Fitting a nanobody to the strands and helix of a secreted protein

How does a binder hold a surface where greasy, polar and charged groups sit side by side? The target here, a secreted protein, offers strands carrying aromatic rings, small polar residues and exposed charges, with loops and a stretch of helix nearby. Any polar group that a binder covers gives up water, and generally needs a new partner in return.

The target sequence: MTKLHTLMLTGCLLALSPLASAETVNLTNSADGANRDAGIAAVKKKLQDACTDRKGSPDAASFEVVFEKTSENPNVPKPYYVDGKMKCELPG

The starting nanobody: QVQLVESGGGLVRTGGSLRLSCAASGSDSSSYNFKWYRQAPGLQREWIATILSSGDTFYASSVEGRFTGSRENEETVYLYLNNLEPEDTAVYYCEVLDSSYSLSYWGQGTQVTVSS

The predicted pose of the binder on its target:
Amino acid sequence: MTKLHTLMLTGCLLALSPLASAETVNLTNSADGANRDAGIAAVKKKLQDACTDRKGSPDAASFEVVFEKTSENPNVPKPYYVDGKMKCELPG
Amino acid sequence: QVQLVESGGGLVRTGGSLRLSCAASGSDSSSYNFKWYRQAPGLQREWIATILSSGDTFYASSVEGRFTGSRENEETVYLYLNNLEPEDTAVYYCEVLDSSYSLSYWGQGTQVTVSS
């Protein structure tokens, strides 16, 4: 009697747990900066915030610069432009 | 979710011109940045142009002076391909970044073939 009830409760918990498999998505965004360090910090923050807004865990080590350019226009206060990507581990 | 529609590819002779277009549609169009890439057979995909939501544009040195990107509106961009050469033969891809959602989307590509 007691052994069967314990197994059913354990089985139910295990069945619910497999439905929440981890998923990884690649997030991508852009930022401007006065220099490269400022632009990198800004786009990293955007990607981390986008991941946590999805209830995910950002993988900061996965960050990559996808595209970068510096404007030659002297009237641009934030001449550095960057596209970045970062993996985001979703709870499922 | 953003959907992309690319068009304007085709067969042209050396020295000819084409206009490619990329139209994005989705729930929020205010934050789109567009990029153009191309991929020739056996080669890696090459970035060729970027058209920002601000209107700022950037070009790869390989196409600068011959290709011109322009923004028609918030959802549609063009790439004007002028003075085409056989080396420009490739599948041309559009990528759109939806910065509100931190996601990017790709079109299926449009073939450009430049004959001698």
């Amino acid at each position: 009697m007691t052994k069967l009830h314990t197994l059913m409760l354990t089985g139910c918990l295990l069945a619910l747990s497999p439905l929440a498999s981890a998923e990884t998505v690649n997030l991508t965004n852009s930022a401007d900066g006065a220099n490269r360090d400022a632009g990198i910090a800004a786009v990293k923050k955007k990607l981390q915030d986008a991941c946590t807004d999805r209830k995910g865990s950002p993988d900061a080590a996965s960050f990559e610069v996808v595209f970068e350019k510096t404007s030659e226009n002297p009237n641009v206060p934030k001449p550095y432009y960057v596209d970045g990507k970062m993996k985001c581990e979703l709870p499922g | 979710q953003v959907q992309l529609v690319e068009s304007g590819g085709g067969l042209v002779r050396t020295g000819g011109s084409l206009r490619l277009s990329c139209a994005a549609s989705g729930s929020d169009s205010s934050s789109y940045n567009f990029k153009w890439y191309r991929q020739a057979p056996g080669l890696q995909r090459e970035w060729i142009a970027t058209i920002l939501s601000s209107g700022d544009t950037f070009y790869a040195s390989s196409v600068e002076g011959r290709f011109t990107g322009s923004r028609e509106n918030e959802e549609t961009v063009y790439l004007y391909l002028n003075n085409l050469e056989p080396e420009d033969t490739a599948v041309y891809y559009c990528e759109v970044l939806d910065s509100s959602y931190s996601l990017s989307y790709w079109g299926q590509g449009t073939q450009v073939t430049v004959s001698s």

Residues are numbered sequentially along each chain, without an antibody numbering scheme. Every structure and outcome here is computed, and none is measured. In each round a script makes changes to the template, meaning the best design so far, and the variant is compared with it.

Round 1 tries F58Y in the binder's CDR2, where Phe58 rests against the target's Phe67 and Lys69. The predicted strength of binding grows, and the variant becomes the template. The binder shifts, and Tyr58 hydrogen bonds to the target's Asp32 and Lys78 backbone while packing against Asp32, Ser71 and Tyr81. Binder Trp47 and Thr50 also settle against Tyr81. The added hydroxyl probably lets the ring anchor itself among polar partners.

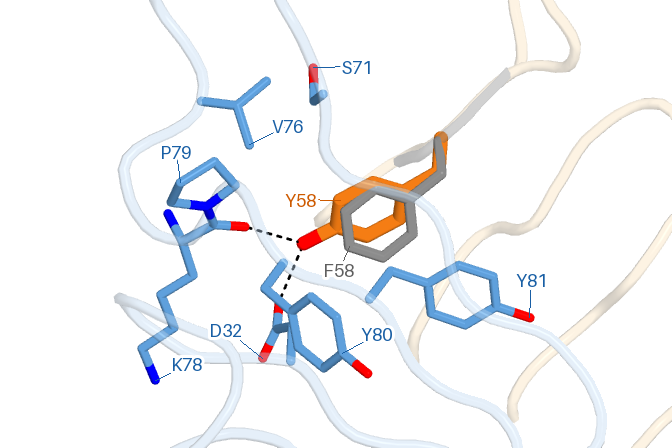
F58Y near target Asp32, Ser71, Lys78 and Tyr81, with the old binder overlaid on the new pose, the old side chain gray, the new one orange and target residues blue. Only one of the repeated predictions is pictured each time, with dashes for its possible hydrogen bonds; the text counts only contacts that most of the models share.

Round 2 makes Y101I in CDR3, where Tyr101 forms a backbone hydrogen bond to Arg54 of the target's helix. The change is expected to weaken the complex greatly. That bond survives, but the binder moves and its Trp47 and Thr50 lose the target's Tyr81. A branched side chain may sit less comfortably beside the helix than a flat ring.

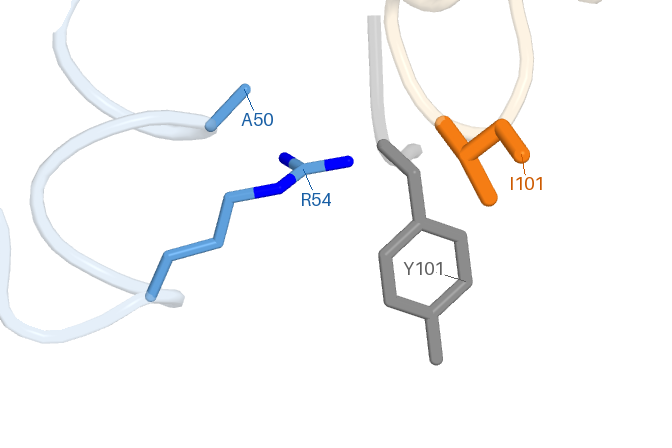
Y101I beside target Ala50 and Arg54.

Round 3 tests S102A. Binder Ser102 touches the target's Leu27, hydrogen bonds to Asn29 and pairs backbone to backbone with Thr28. Honestly, the mutant looks like a wash in the prediction, so the template stays. Ala102 gives up Asn29 but keeps the other contacts, suggesting that the serine hydroxyl adds little.

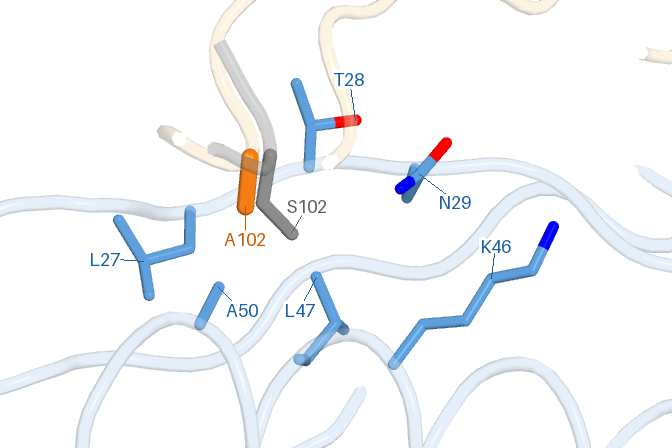
S102A with target Leu27, Thr28 and Asn29.

Round 4 brings K35N to CDR1, where Lys35 forms a salt bridge with the target's Asp83. The modelled affinity drops sharply. The variant has no dependable placement on the target. Asparagine is shorter and uncharged, so losing the salt bridge is the likely cause.

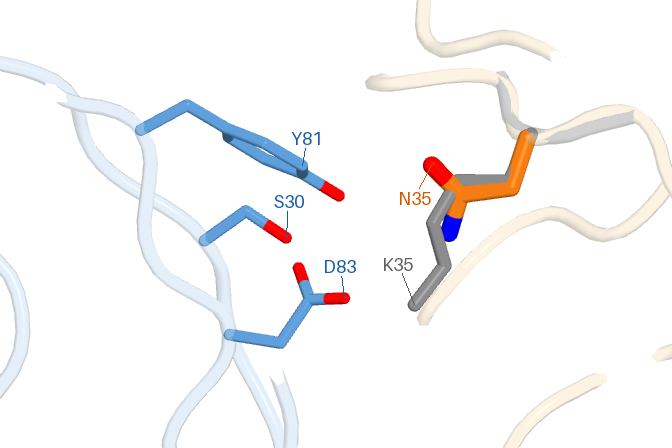
K35N overlaid on the template's pose, near target Ser30, Tyr81 and Asp83.

Round 5 combines N33L/L103I. Binder Asn33 grazes the target's Asn29 and Ser30, while Leu103 brushes Leu27, Thr28 and Arg54. Predicted binding strength shrinks dramatically. No convincing complex emerges. Such light contacts do not explain the loss, and neither change can be blamed individually.

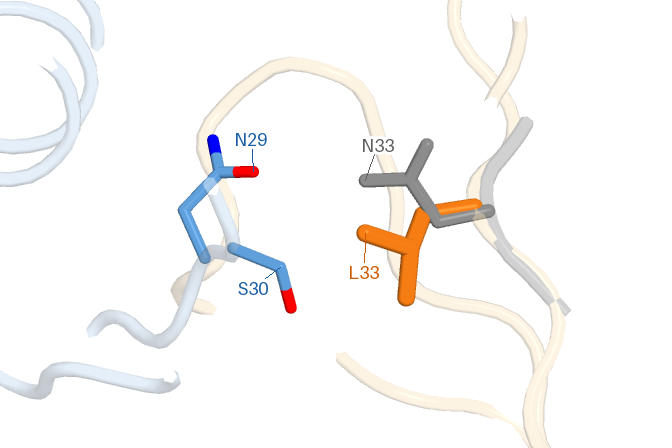
N33L overlaid on the template's pose, beside target Asn29 and Ser30.

Round 6 tries Y101Q at the binder tyrosine whose backbone bonds to the target's Arg54. This is expected to weaken the complex. Gln101 keeps that bond, but more distant contacts disappear, including the one from binder Tyr58 to the target's Lys78 backbone. The cost is smaller than with isoleucine, yet both results suggest that this side chain helps seat the binder.

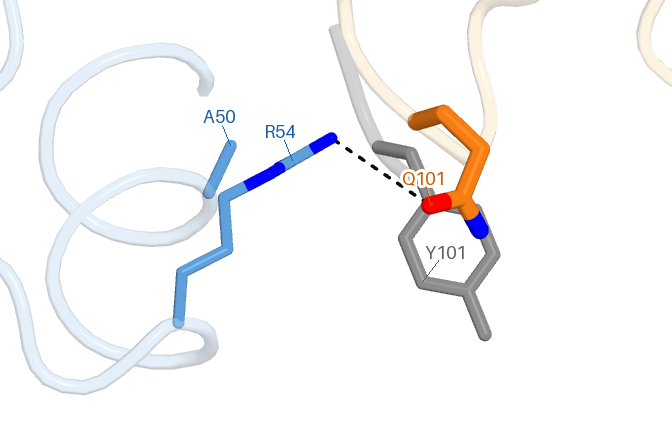
Y101Q beside target Ala50 and Arg54.

Round 7 pairs Y58I/S100T. Binder Tyr58 holds the target's Asp32, Ser71, Lys78 and Tyr81, whereas Ser100 only skims Ala50. The mutant looks like a big step backward in the model. Its position on the target is uncertain. Isoleucine has neither ring nor hydroxyl, which makes it the likelier culprit, although the changes are not separated.

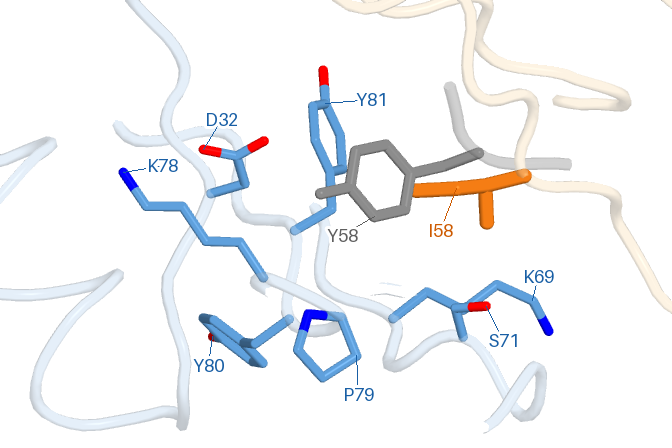
Y58I with target Asp32, Ser71, Lys78 and Tyr81.

Round 8 makes T50W/S102R. Binder Thr50 packs against and hydrogen bonds to the target's Tyr81, and Ser102 lies along Leu27, Thr28 and Asn29. The pair is predicted to reduce affinity severely. No reliable pose results. Both changes put a large side chain where a small one fits, so crowding at either site is plausible.

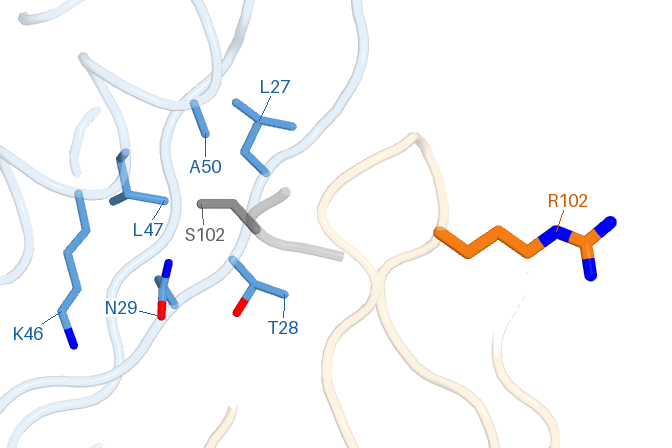
S102R overlaid on the template's pose, near target Leu27, Thr28 and Asn29.

Round 9 tests S102G, removing the binder side chain that touches the target's Leu27 and Asn29. The predicted strength of binding persists, and the template is retained. Gly102 still pairs with the Thr28 backbone. Elsewhere, binder Ser99 loses its bond to Asn29 while Tyr101 gains packing against Arg54. Position 102 appears to need very little side chain.

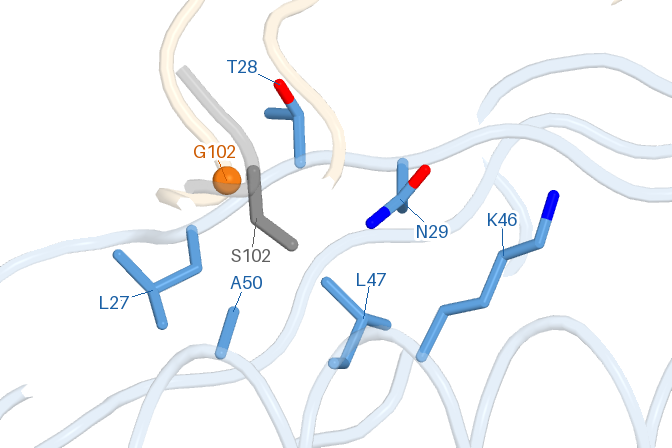
S102G with target Leu27, Thr28 and Asn29.

Round 10 introduces Y58R, replacing the binder tyrosine that bonds to the target's Asp32 and Lys78 backbone. The complex is expected to weaken considerably. Arg58 merely lies against Tyr81, and binder Thr50 loses its hydrogen bond to that residue. Arginine could in principle pair with Asp32, but does not here, so geometry seems to matter more than a matching charge.

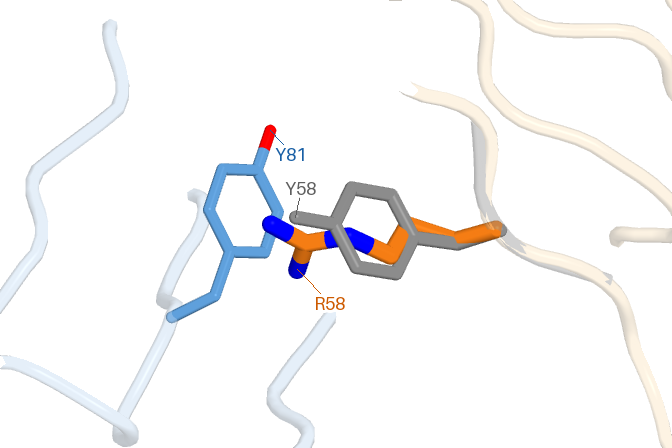
Y58R beside target Tyr81, with the old binder overlaid on the new pose.

Round 11 combines L97I/S102A/S104T in CDR3. Binder Leu97 covers the target's Thr28, Asn29 and Ser30, Ser102 runs along Leu27 to Asn29, and Ser104 just reaches Thr28. The mutant looks like an improvement in the prediction, and all three changes enter the template. Ile97 packs against Asn29, Ala102 against Leu27, and Thr104 stays peripheral, while binder Tyr101 now leans on the target's Arg54. The contacts offer no clear explanation. S102A alone was neutral, so the other changes or the combination may shape the loop better.

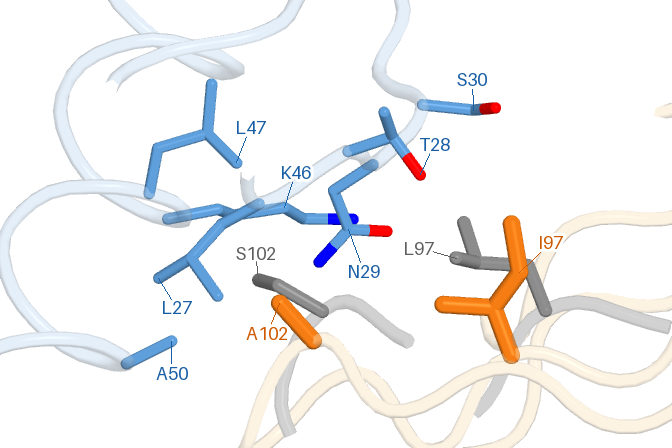
S102A and L97I along the target strand from Leu27 to Ser30.

Round 12 tries Y59D/S100R. Binder Tyr59 makes a backbone hydrogen bond to the target's Lys69, and Ser100 lightly touches Ala50 and Asp53. The pair is predicted to enhance affinity, and both changes are carried forward. Arg100 forms a salt bridge with Asp53, while Asp59 only grazes Lys69 and binder Ser99 loses a hydrogen bond to Asn29. The new charge pair on the helix is an appealing explanation, though neither change is tested alone.

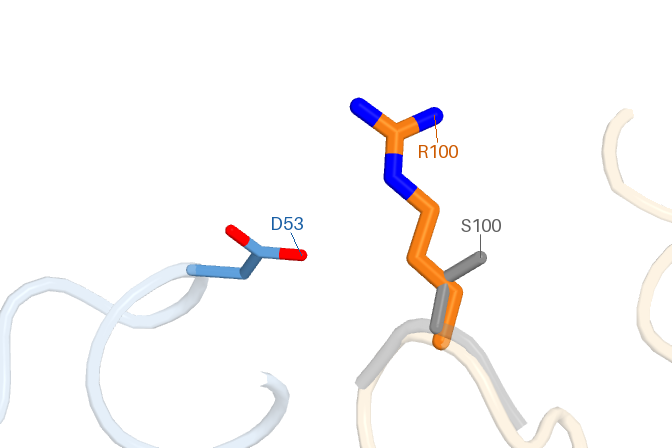
S100R beside target Asp53.

Round 13 makes Y58W/I97Q. Binder Tyr58 still bonds to the target's Asp32 and Lys78, and Ile97 sits in light contact with Thr28 and Asn29. Modelled binding strength falls steeply. Trp58 spreads over Lys69 to Ser71 and Pro79 to Tyr81, and Gln97 bonds to the Thr28 backbone. The tyrosine's hydrogen bonds are gone, however, and broader contact apparently fails to replace them, though Gln97 may also carry a cost.

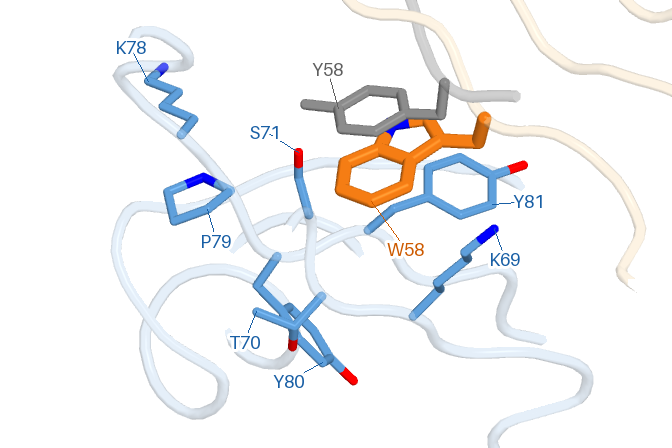
Y58W among target Lys69, Ser71, Pro79 and Tyr81.

Round 14 pairs Y101R/A102D. Binder Tyr101 lies against the target's Asp53 and Arg54, and Ala102 against Leu27. These changes are expected to weaken the complex badly. The model cannot place the binder with confidence. A positive charge beside Arg54 and a carboxylate against a leucine could each be unfavorable.

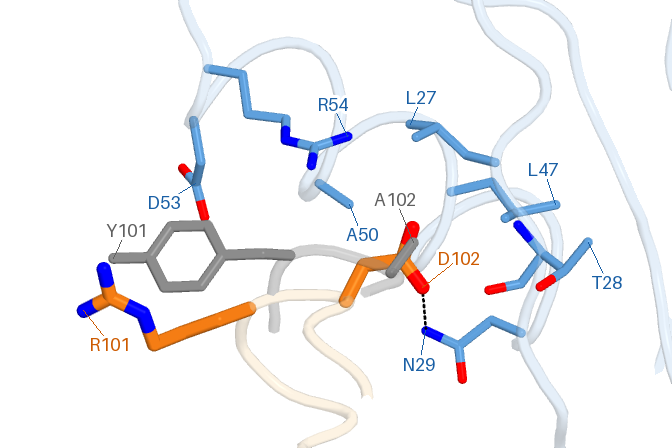
A102D and Y101R near target Leu27, Asp53 and Arg54.

Round 15 combines Y58E/Y101M/A102F, altering the binder residues that meet the target's Asp32 and Tyr81, its Asp53 and Arg54, and its Leu27, respectively. Honestly, the prediction makes this look like a major setback. No trustworthy pose is found. Glutamate might repel Asp32, methionine lacks the ring, and phenylalanine may be too bulky, but their effects cannot be disentangled.

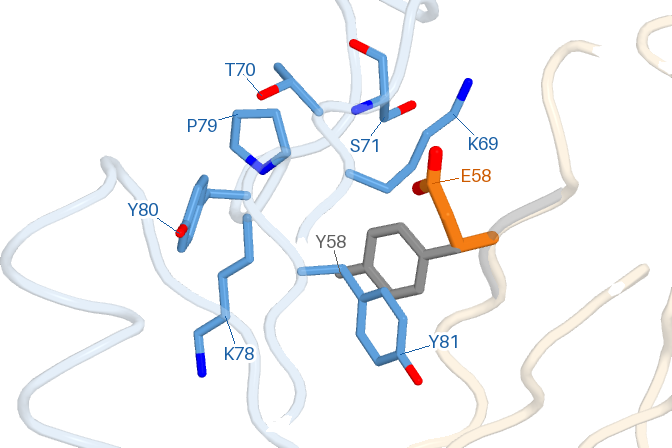
Y58E overlaid on the template's pose, near target Ser71, Lys78 and Tyr81.

Round 16 tests Y58V/A102S, replacing the binder tyrosine between the target's Asp32, Lys78 and Tyr81 and the alanine on Leu27. The computed effect is a large reduction in affinity. Val58 reaches only Tyr81, while Ser102 keeps Leu27 and bonds to the Thr28 backbone. Serine and alanine performed alike earlier, so the valine is probably responsible.

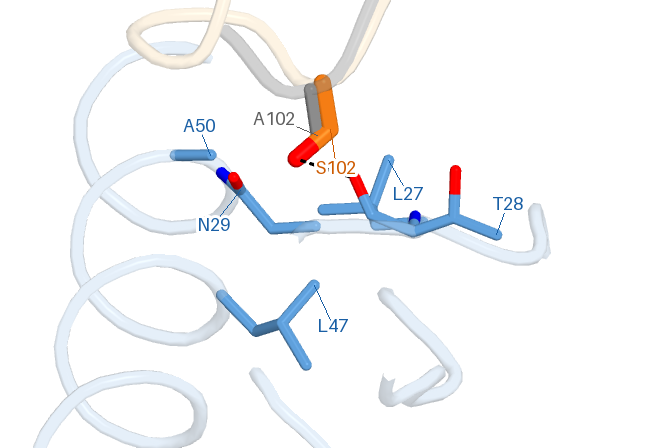
A102S with target Leu27, Thr28 and Asn29.

Round 17 makes Y58W alone, exchanging the binder ring that bonds to the target's Asp32 and Lys78 for a larger one. The predicted strength of binding shrinks sharply. The binder shifts, with Trp58 against Phe67, Lys69, Ser71 and Tyr81, and binder Thr50 loses its hold on Tyr81. Tryptophan is therefore costly even without I97Q, presumably because it cannot reproduce the tyrosine's hydrogen bonds.

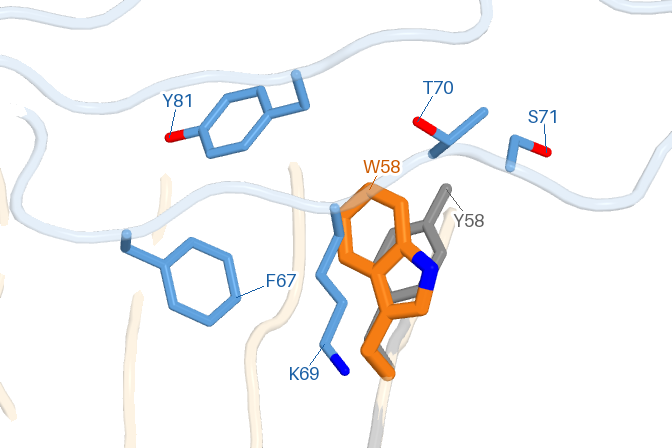
Y58W near target Phe67, Lys69, Ser71 and Tyr81, with the old binder overlaid on the new pose.

Round 18 tries T50I/S99Y/A102Q. Binder Thr50 bonds to the target's Tyr81, Ser99 makes a backbone bond to Asn29, and Ala102 touches Leu27. The set is expected to leave the complex much weaker. Where the variant would sit is unclear. All three side chains grow and position 50 loses its hydroxyl, so either crowding or a missing hydrogen bond could contribute.

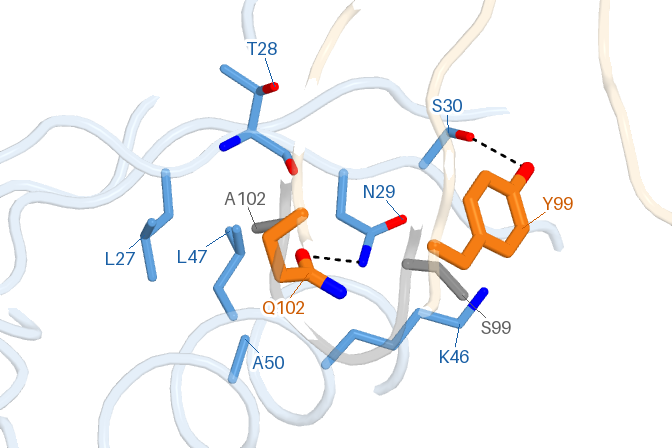
A102Q and S99Y along the target strand from Leu27 to Ser30.

Round 19 pairs Y58R/L103D. Binder Tyr58 links the target's Asp32, Lys78 and Tyr81, while Leu103 only brushes Arg54. In the model, the mutant looks like a long step backward. It yields no credible binding pose. Y58R was already very costly alone, so this says little about Asp103.

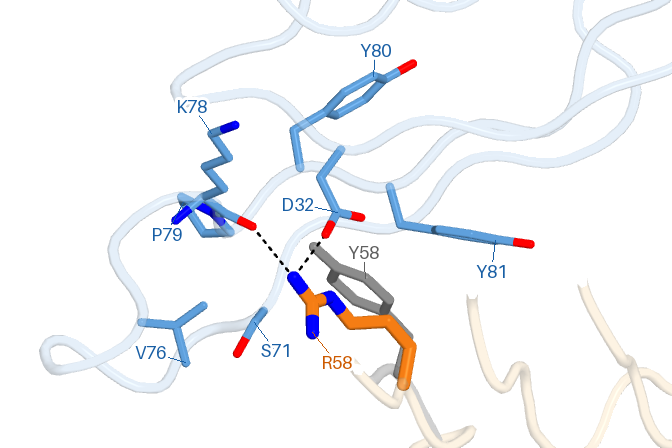
Y58R with target Asp32, Ser71, Lys78 and Tyr81.

The best design overall is the template from round 12, carrying F58Y/Y59D/L97I/S100R/S102A/S104T. It is predicted to bind far better than the starting nanobody, with a confidently modelled interface.

Its sequence: QVQLVESGGGLVRTGGSLRLSCAASGSDSSSYNFKWYRQAPGLQREWIATILSSGDTYDASSVEGRFTGSRENEETVYLYLNNLEPEDTAVYYCEVIDSRYALTYWGQGTQVTVSS

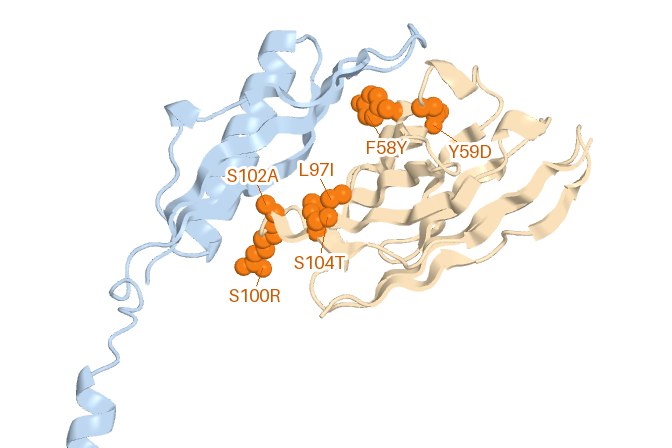
The whole final complex, with the target pale blue, the binder pale orange and side chains that differ from the start as orange spheres.

What does this target want? Above all, the predictions favor tyrosine at binder position 58, with a ring to pack against the target's Tyr81 and a hydroxyl within reach of Asp32 and the Lys78 backbone. Phenylalanine does less well, and tryptophan and arginine do far worse, as does every combination containing isoleucine, valine or glutamate there. Around it, the best design keeps the small, polar Thr50 on the target's Tyr81, Trp47 on Phe67 and Lys69, and Leu52 on Asp32.

The predictions also favor a long, positive Lys35 opposite the target's Asp83, and tyrosine over isoleucine or glutamine at position 101, against the helix. Arg100 opposite the target's Asp53 looks useful, though its gain is shared with Asp59, just as Ile97 and Thr104 are supported only as part of a set. Beside the target's Leu27, binder position 102 accepts glycine, alanine or serine. Larger or charged residues there appear only in combinations that fare poorly, so small is the safer choice. The main thing to avoid, on these predictions, is trading a well-placed hydrogen bond or salt bridge for extra bulk or a charge with no partner.